# Editing a helical minibinder against a YlxR domain-containing protein

The surface to be covered on this YlxR domain-containing protein from Chloroflexota consists of a short strand, the loop after it, and a long helix near the C-terminus. It mixes nonpolar side chains with acidic and amide groups.

Target sequence: MPRSSHTPERTCIACGRKLPKRELLRIVRTPEGQIAPDLTGKTAGRGAYLCSSPECWQKGIYRGGLERGLKASLSAQEQKLLLDFYQEQAKMNVAVEG

Starting binder, 90 residues forming two helices: HHHHQEELERELRRLRYLMRQLMRRIRRKQRELRALEAADAAAAAGGADGDARAARERRQRIVMLKFFLEALFQILKRLYRKYLRVRRQQ

Computed backbone of the complex, before any changes:
């Protein structure tokens, strides 16, 4: 029973650190080919994980990290939407986690 | 002991402010989505220049905005649940 609270670990695609899944943000490529953030962790599709560091999100979006993990190109529009989402979530996660 | 009540009131004010800010952002993205959907409908009716590439990019942006809005609604639900938890301690 003591391991019931253990969260599986995933690797941040940008920095390579292994962290509990709850500390990472999942980006998913759905079977229909859509690229989107996944706060539930349960959206069907290939996932890639980023830690909350701004540097890791910059690398994931613009230096090939997400493209490598999702096996898909990111358009400029997808890059902008993902960055906008990260910035809004970072503001709100501080308040929600409090 | 009165510090605890003051802290709860401050946290409730902060949560309300963040929910209001998030709602404004959701409304802005909903307006953007409605504008894109209206442009897509106008193109289908044959009233706009038919650049097939532009139409594909518009439809892709529509889908991305829908996913983005769902994620923002999930954040709002989490904020509201926290607001209720803090209010119950009052």
């Amino acid at each position: 029973m003591p391991r019931s609270s253990h969260t599986p670990e995933r690797t941040c695609i940008a920095c390579g650190r292994k962290l509990p899944k709850r500390e990472l943000l999942r980006i998913v490529r759905t079977p229909e080919g859509q690229i989107a953030p996944d706060l539930t962790g349960k959206t069907a599709g290939r996932g890639a994980y980023l830690c909350s560091s701004p540097e890791c999100w910059q690398k994931g979006i613009y230096r090939g990290g997400l493209e490598r993990g999702l096996k898909a190109s990111l358009s400029a529009q997808e890059q902008k939407l993902l960055l906008d989402f990260y910035q809004e979530q970072a503001k709100m996660n501080v308040a929600v986690e409090g | 002991h009165h510090h605890h009540q003051e802290e709860l009131e401050r946290e409730l004010r902060r949560l309300r402010y963040l929910m209001r800010q998030l709602m404004r952002r959701i409304r802005r993205k909903q307006r953007e989505l409605r504008a894109l959907e209206a442009a897509d409908a106008a193109a289908a009716a044959g009233g706009a220049d038919g650049d097939a590439r532009a139409a594909r990019e518009r439809r892709q942006r529509i889908v991305m905005l829908k996913f983005f809005l769902e994620a923002l609604f999930q954040i709002l639900k989490r904020l509201y649940r926290k607001y209720l938890r803090v209010r119950r301690q009052q």

All structures and binding outcomes here come from computation, not measurement. Each trial edits the best design so far, called the reference, and is compared with it.

## Trial 1: L15I

Leu15, in the binder's first helix, has no assignable contacts, because the starting design cannot be placed reliably on the target. With isoleucine, the modelled interaction stays about the same. Placement remains uncertain, and the edit is not kept.

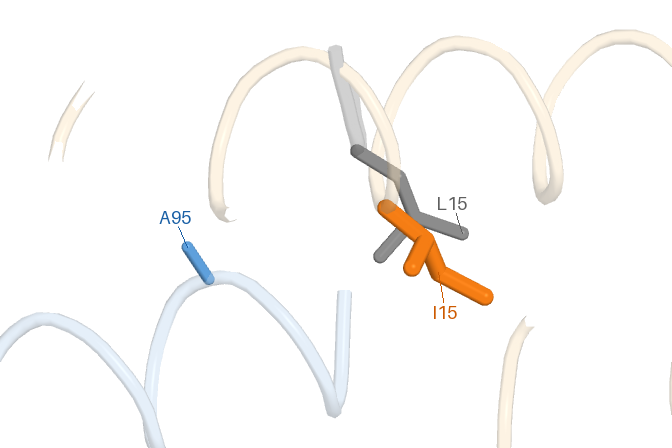
L15I with target Ala95; in close-ups the old side chain is gray, the new one orange and target residues blue. These views use one predicted model apiece and draw its polar contacts as dashes; only those that persist from model to model count as bonds in the text.

## Trial 2: V63I/F68K/Q74E/K82S

These edits fall in the binder's second helix, at positions with no established partners. The variant is expected to be a weaker binder. It too lacks a dependable binding mode, so contacts cannot explain why.

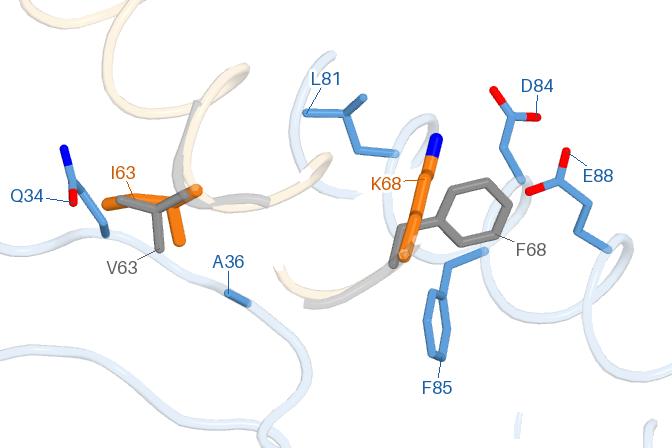
F68K and V63I with target Gln34, Ala36, Phe85 and Glu88, the old binder superposed on the new pose.

## Trial 3: R61L/M64Y

Binder Arg61 and Met64, also in the second helix, have no known partners. Replacing them leaves predicted binding essentially level, and the reference stands. Leu61 now meets target Leu81, while Tyr64 touches target Ile35, Glu78 and Leu81 and hydrogen-bonds to Glu78. Plausible contacts alone do not guarantee a gain.

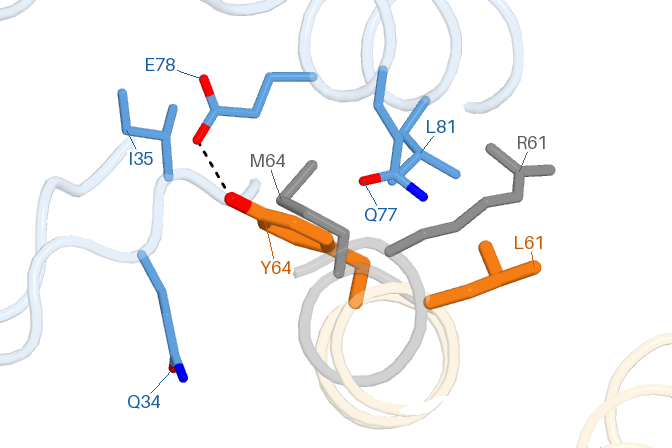
M64Y and R61L with target Ile35, Glu78 and Leu81.

## Trial 4: F67D

Aspartate replaces binder Phe67, a mid-helix residue whose contacts are undefined. The modelled interaction gets weaker. Placement is still unresolved, though a negative charge may be unwelcome on a surface that carries acids of its own.

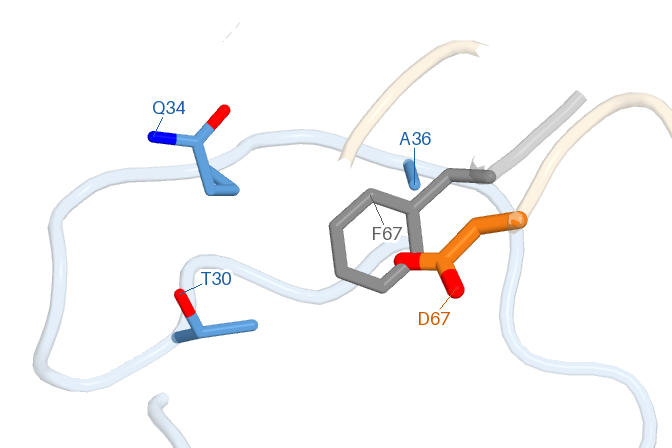
F67D with target Thr30, Gln34 and Ala36.

## Trial 5: L22T/F67Q

Binder Phe67 becomes glutamine and first-helix Leu22 becomes threonine; neither original has defined contacts. This design is expected to be a far stronger binder and becomes the reference.

Gln67 rests against target Pro37 and hydrogen-bonds to the backbone of target Leu39, while Thr22 makes no lasting contact. A neutral amide can bond to exposed backbone as phenylalanine cannot, which may fix the helix in place, although the two edits are not tested separately.

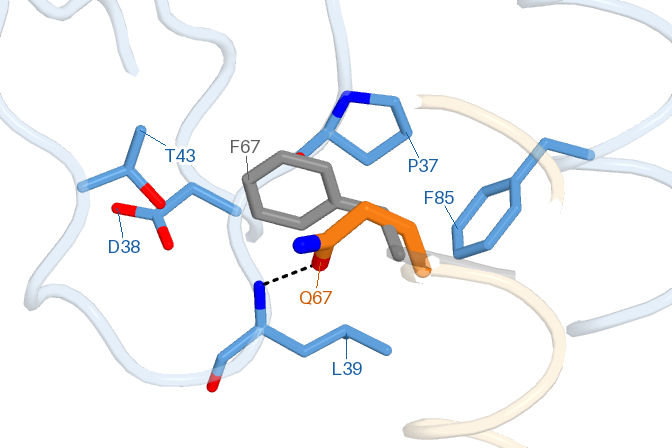
F67Q with target Pro37, Asp38 and Leu39, the old binder superposed on the new pose.

## Trial 6: E57K/R59F/E70G/L79M

Along the binder's second helix, Glu57 touches target Gln77, Arg59 grazes target Gln34, Glu70 lies against target Leu39 and Thr40, and Leu79 meets target Val96. With all four replaced, the modelled interaction gets much weaker. Reliable placement is lost. Glycine may loosen the helix, but any of the edits could contribute.

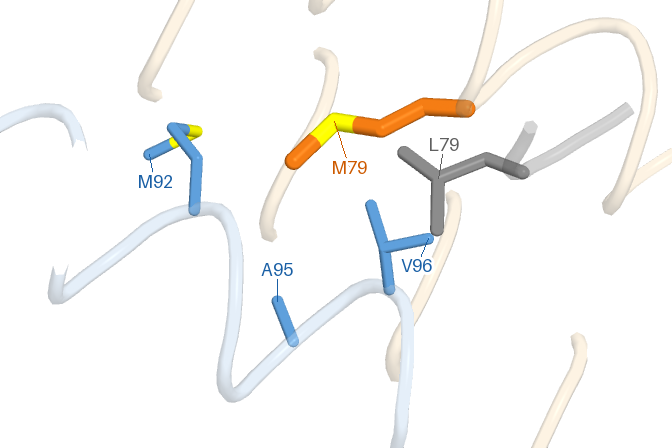
L79M with target Met92, Ala95 and Val96.

## Trial 7: R59F/Q60I/F68L/R78Q

Binder Arg59 skims target Gln34, and its neighbor Gln60 hydrogen-bonds with target Gln34 and Ile35 and touches Leu81. Binder Phe68 contacts target Phe85 and Glu88, while binder Arg78 bonds to target Asn93 and leans on Val96. A much weaker binder is expected.

The binder shifts: Phe59 meets target Gln34 and Leu68 adds target Met92, but Ile60 keeps only target Leu81 and Gln78 merely brushes target Val96. The first helix also loses contacts with target Ala95. The added packing apparently cannot repay the lost hydrogen bonds.

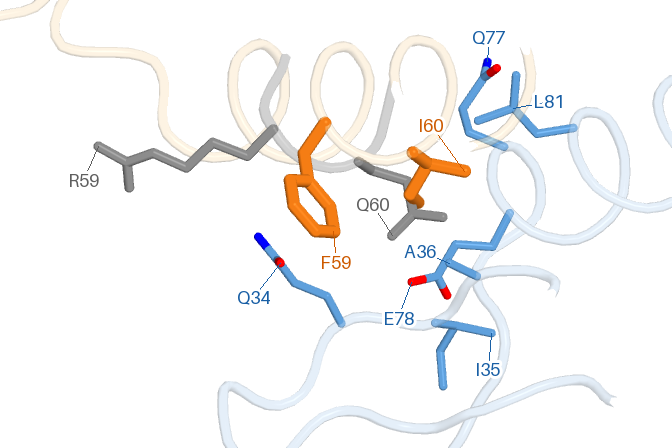
Q60I and R59F with target Gln34, Ile35 and Leu81.

## Trial 8: E57K/V63Q

Binder Glu57 and Val63 sit against target Gln77 and Gln34, respectively. After these edits the modelled interaction is far weaker. No trustworthy arrangement remains to show whether the charge reversal or the longer, polar side chain is responsible.

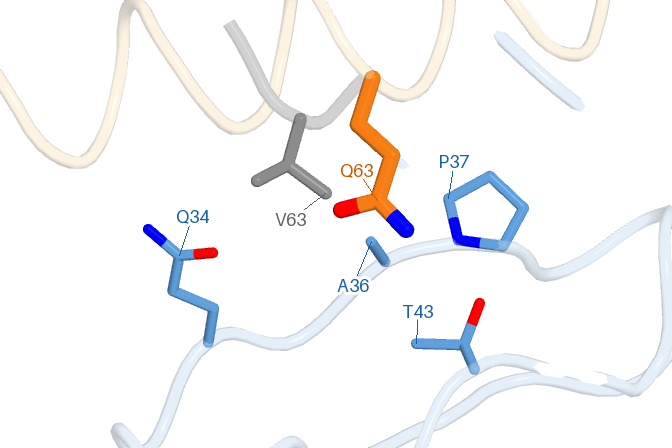
V63Q with target Gln34, Ala36 and Pro37.

## Trial 9: R59P/Q60S

Binder Arg59 lightly touches target Gln34, while binder Gln60 bonds to the target strand and contacts Leu81. The result is expected to be a far weaker binder. Its position becomes uncertain. Proline lacks the backbone NH that a helix needs, and serine may be too short to reach the strand.

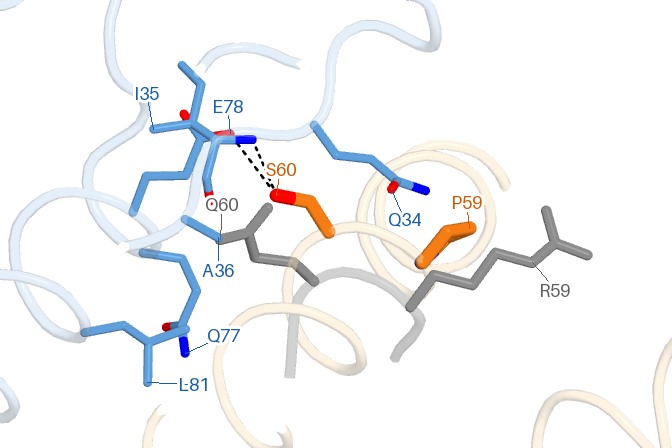
Q60S and R59P with target Gln34, Ile35 and Leu81.

## Trial 10: E70D/R78K

Both edits preserve charge. Binder Glu70 contacts target Leu39 and Thr40, and binder Arg78 engages target Asn93 and Val96. The modelled interaction weakens sharply, and the binder no longer docks convincingly. Reach and shape probably matter at one or both sites: aspartate is shorter, and lysine lacks arginine's broad hydrogen-bonding group.

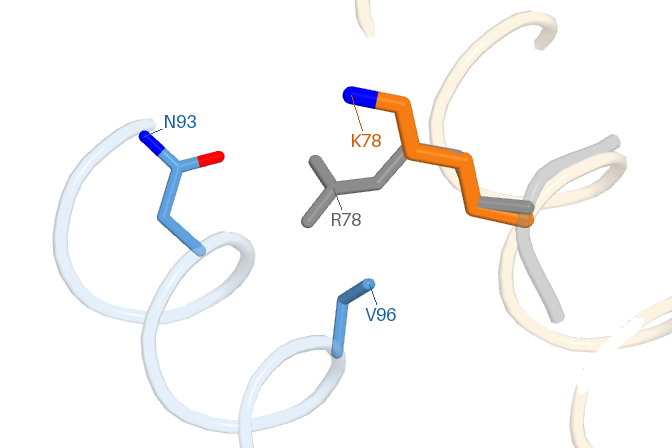
R78K with target Asn93 and Val96.

## Trial 11: M64F

Binder Met64 nestles among target Ala36, Pro37, Leu81 and Phe85. With phenylalanine, the design is expected to bind about as well, so the reference stays. The ring keeps the first three partners and trades target Phe85 for Leu82, suggesting that this nonpolar patch accepts either side chain.

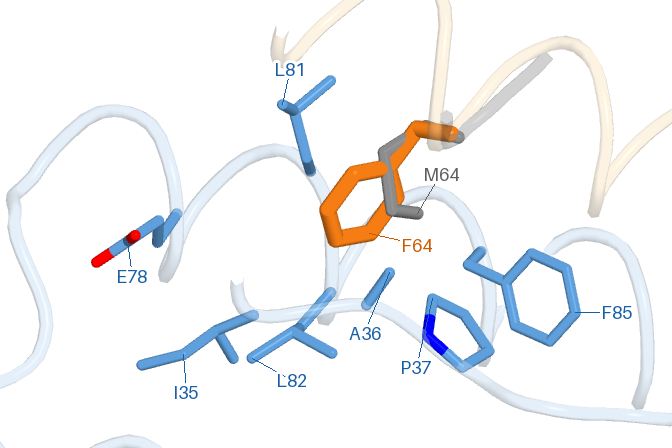
M64F with target Ala36, Pro37, Leu81, Leu82 and Phe85.

## Trial 12: E70I

Binder Glu70 lies against Leu39 and Thr40 of the target loop. Isoleucine makes the modelled interaction stronger, and the edit is carried forward. Ile70 contacts only target Leu39, but a hydrocarbon side chain probably suits that leucine better than a carboxylate, which is costly to shield from water.

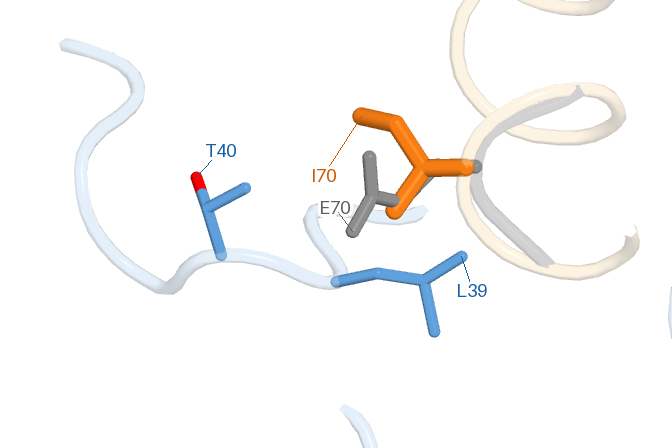
E70I with target Leu39 and Thr40.

## Trial 13: R14H/R78I

Arg14, in the binder's first helix, hydrogen-bonds to the backbone of target Ala95. Binder Arg78 engages target Asn93 and Val96 and, in this reference, forms a salt bridge with target Glu97. The variant is expected to be a much weaker binder.

His14 has no steady partner, Ile78 retains only target Val96, and binder Lys82 loses its bond to the target Glu97 backbone. Together, these polar links seem to secure the end of the target helix.

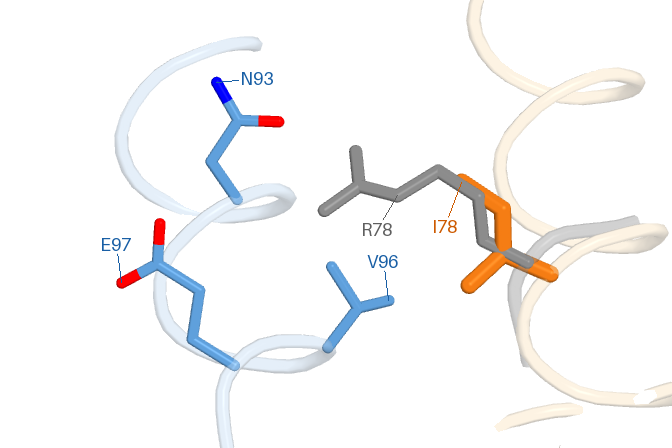
R78I with target Asn93, Val96 and Glu97.

## Trial 14: D51K/Q60T/M64F/I75G

Asp51, in the binder's loop, has no persistent contact. Binder Gln60 bonds to the backbone of target Ile35 and touches Glu78, binder Met64 occupies the nonpolar patch, and binder Ile75 meets target Met92 and Val96. The modelled interaction gets stronger, and all four edits enter the reference.

Lys51 stays free, Thr60 touches target Gln77, and Phe64 again reaches target Leu82. Gly75 hardly reaches its former partners, while binder Leu79 gains target Met92. Removing bulk may let the helices settle differently. M64F alone was neutral, so the gain presumably involves the other edits.

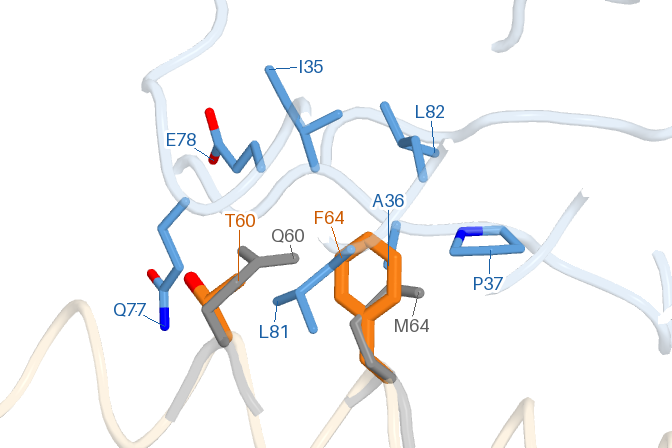
M64F and Q60T with target Ala36, Pro37, Gln77, Leu81 and Leu82.

## Trial 15: R59K/F64N/Q67K/F68D

In the binder, Arg59 grazes target Gln34, Phe64 fills the nonpolar patch, Gln67 engages target Pro37, Asp38 and Leu39, and Phe68 covers target Asp84, Phe85 and Glu88. A far weaker binder is predicted, with no reliable placement. Losing both rings likely strips the nonpolar center of the interface, and Asp68 would face two target acids.

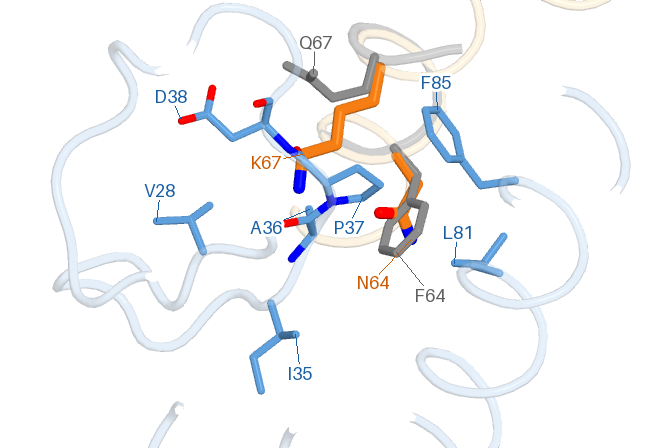
F64N and Q67K with target Ala36, Pro37, Asp38 and Leu81, the variant superposed on the reference pose.

## Trial 16: E11H/R78W

Glu11, in the binder's first helix, just reaches target Gly98, and binder Arg78 holds target Asn93 and Val96. Here the modelled interaction gets weaker, so the reference is retained.

His11 remains marginal, and Trp78 touches target Val96 without bonding to Asn93. Contacts with target Phe85, Met92 and Ala95 also disappear elsewhere. The bulky ring may both forfeit a hydrogen bond and disturb nearby packing, though its effect is not isolated.

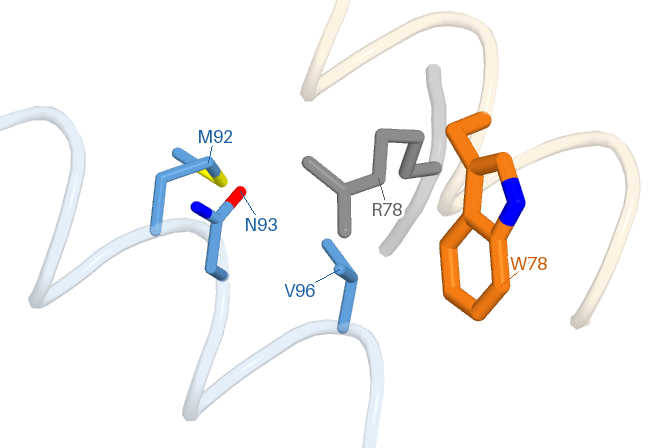
R78W with target Met92, Asn93 and Val96.

## The resulting design

The best design comes from trial 14 and carries L22T/D51K/Q60T/M64F/F67Q/E70I/I75G. It is expected to be a far stronger binder than the start, and its interface is predicted with confidence.

Final sequence: HHHHQEELERELRRLRYLMRQTMRRIRRKQRELRALEAADAAAAAGGADGKARAARERRTRIVFLKQFLIALFQGLKRLYRKYLRVRRQQ

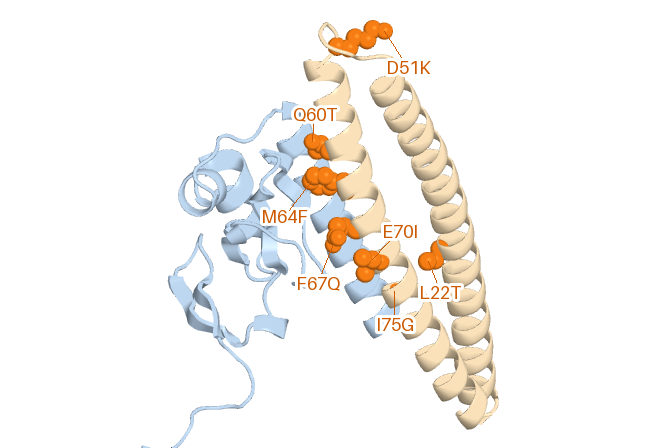
The whole final complex, target pale blue and binder pale orange, with side chains that differ from the start as orange spheres.

## What this target wants from a binder

The predictions favor a helix with a nonpolar center and well-placed hydrogen bonds. Binder position 64 takes phenylalanine or methionine against target Ala36, Pro37 and Leu81, while binder Phe68 and Ala71 cover target Phe85. At the target loop, the preferred pairing is glutamine at binder position 67, bonding to the backbone of target Leu39, and isoleucine at 70, resting against that leucine.

Near the target's C-terminus, binder Leu79 meets target Met92 and Val96, and binder Arg14, Arg78 and Lys82 supply hydrogen bonds. Binder Arg25 adds a salt bridge to target Glu88. Every variant replacing Arg78 is predicted to bind more weakly, though each carries other edits too.

The models disfavor aspartate at binder position 67. On the less direct evidence of combined edits, they also discourage small polar or charged replacements at 64 and 68, lysine at 57, a shortened side chain at 70, and proline within the contacting helix.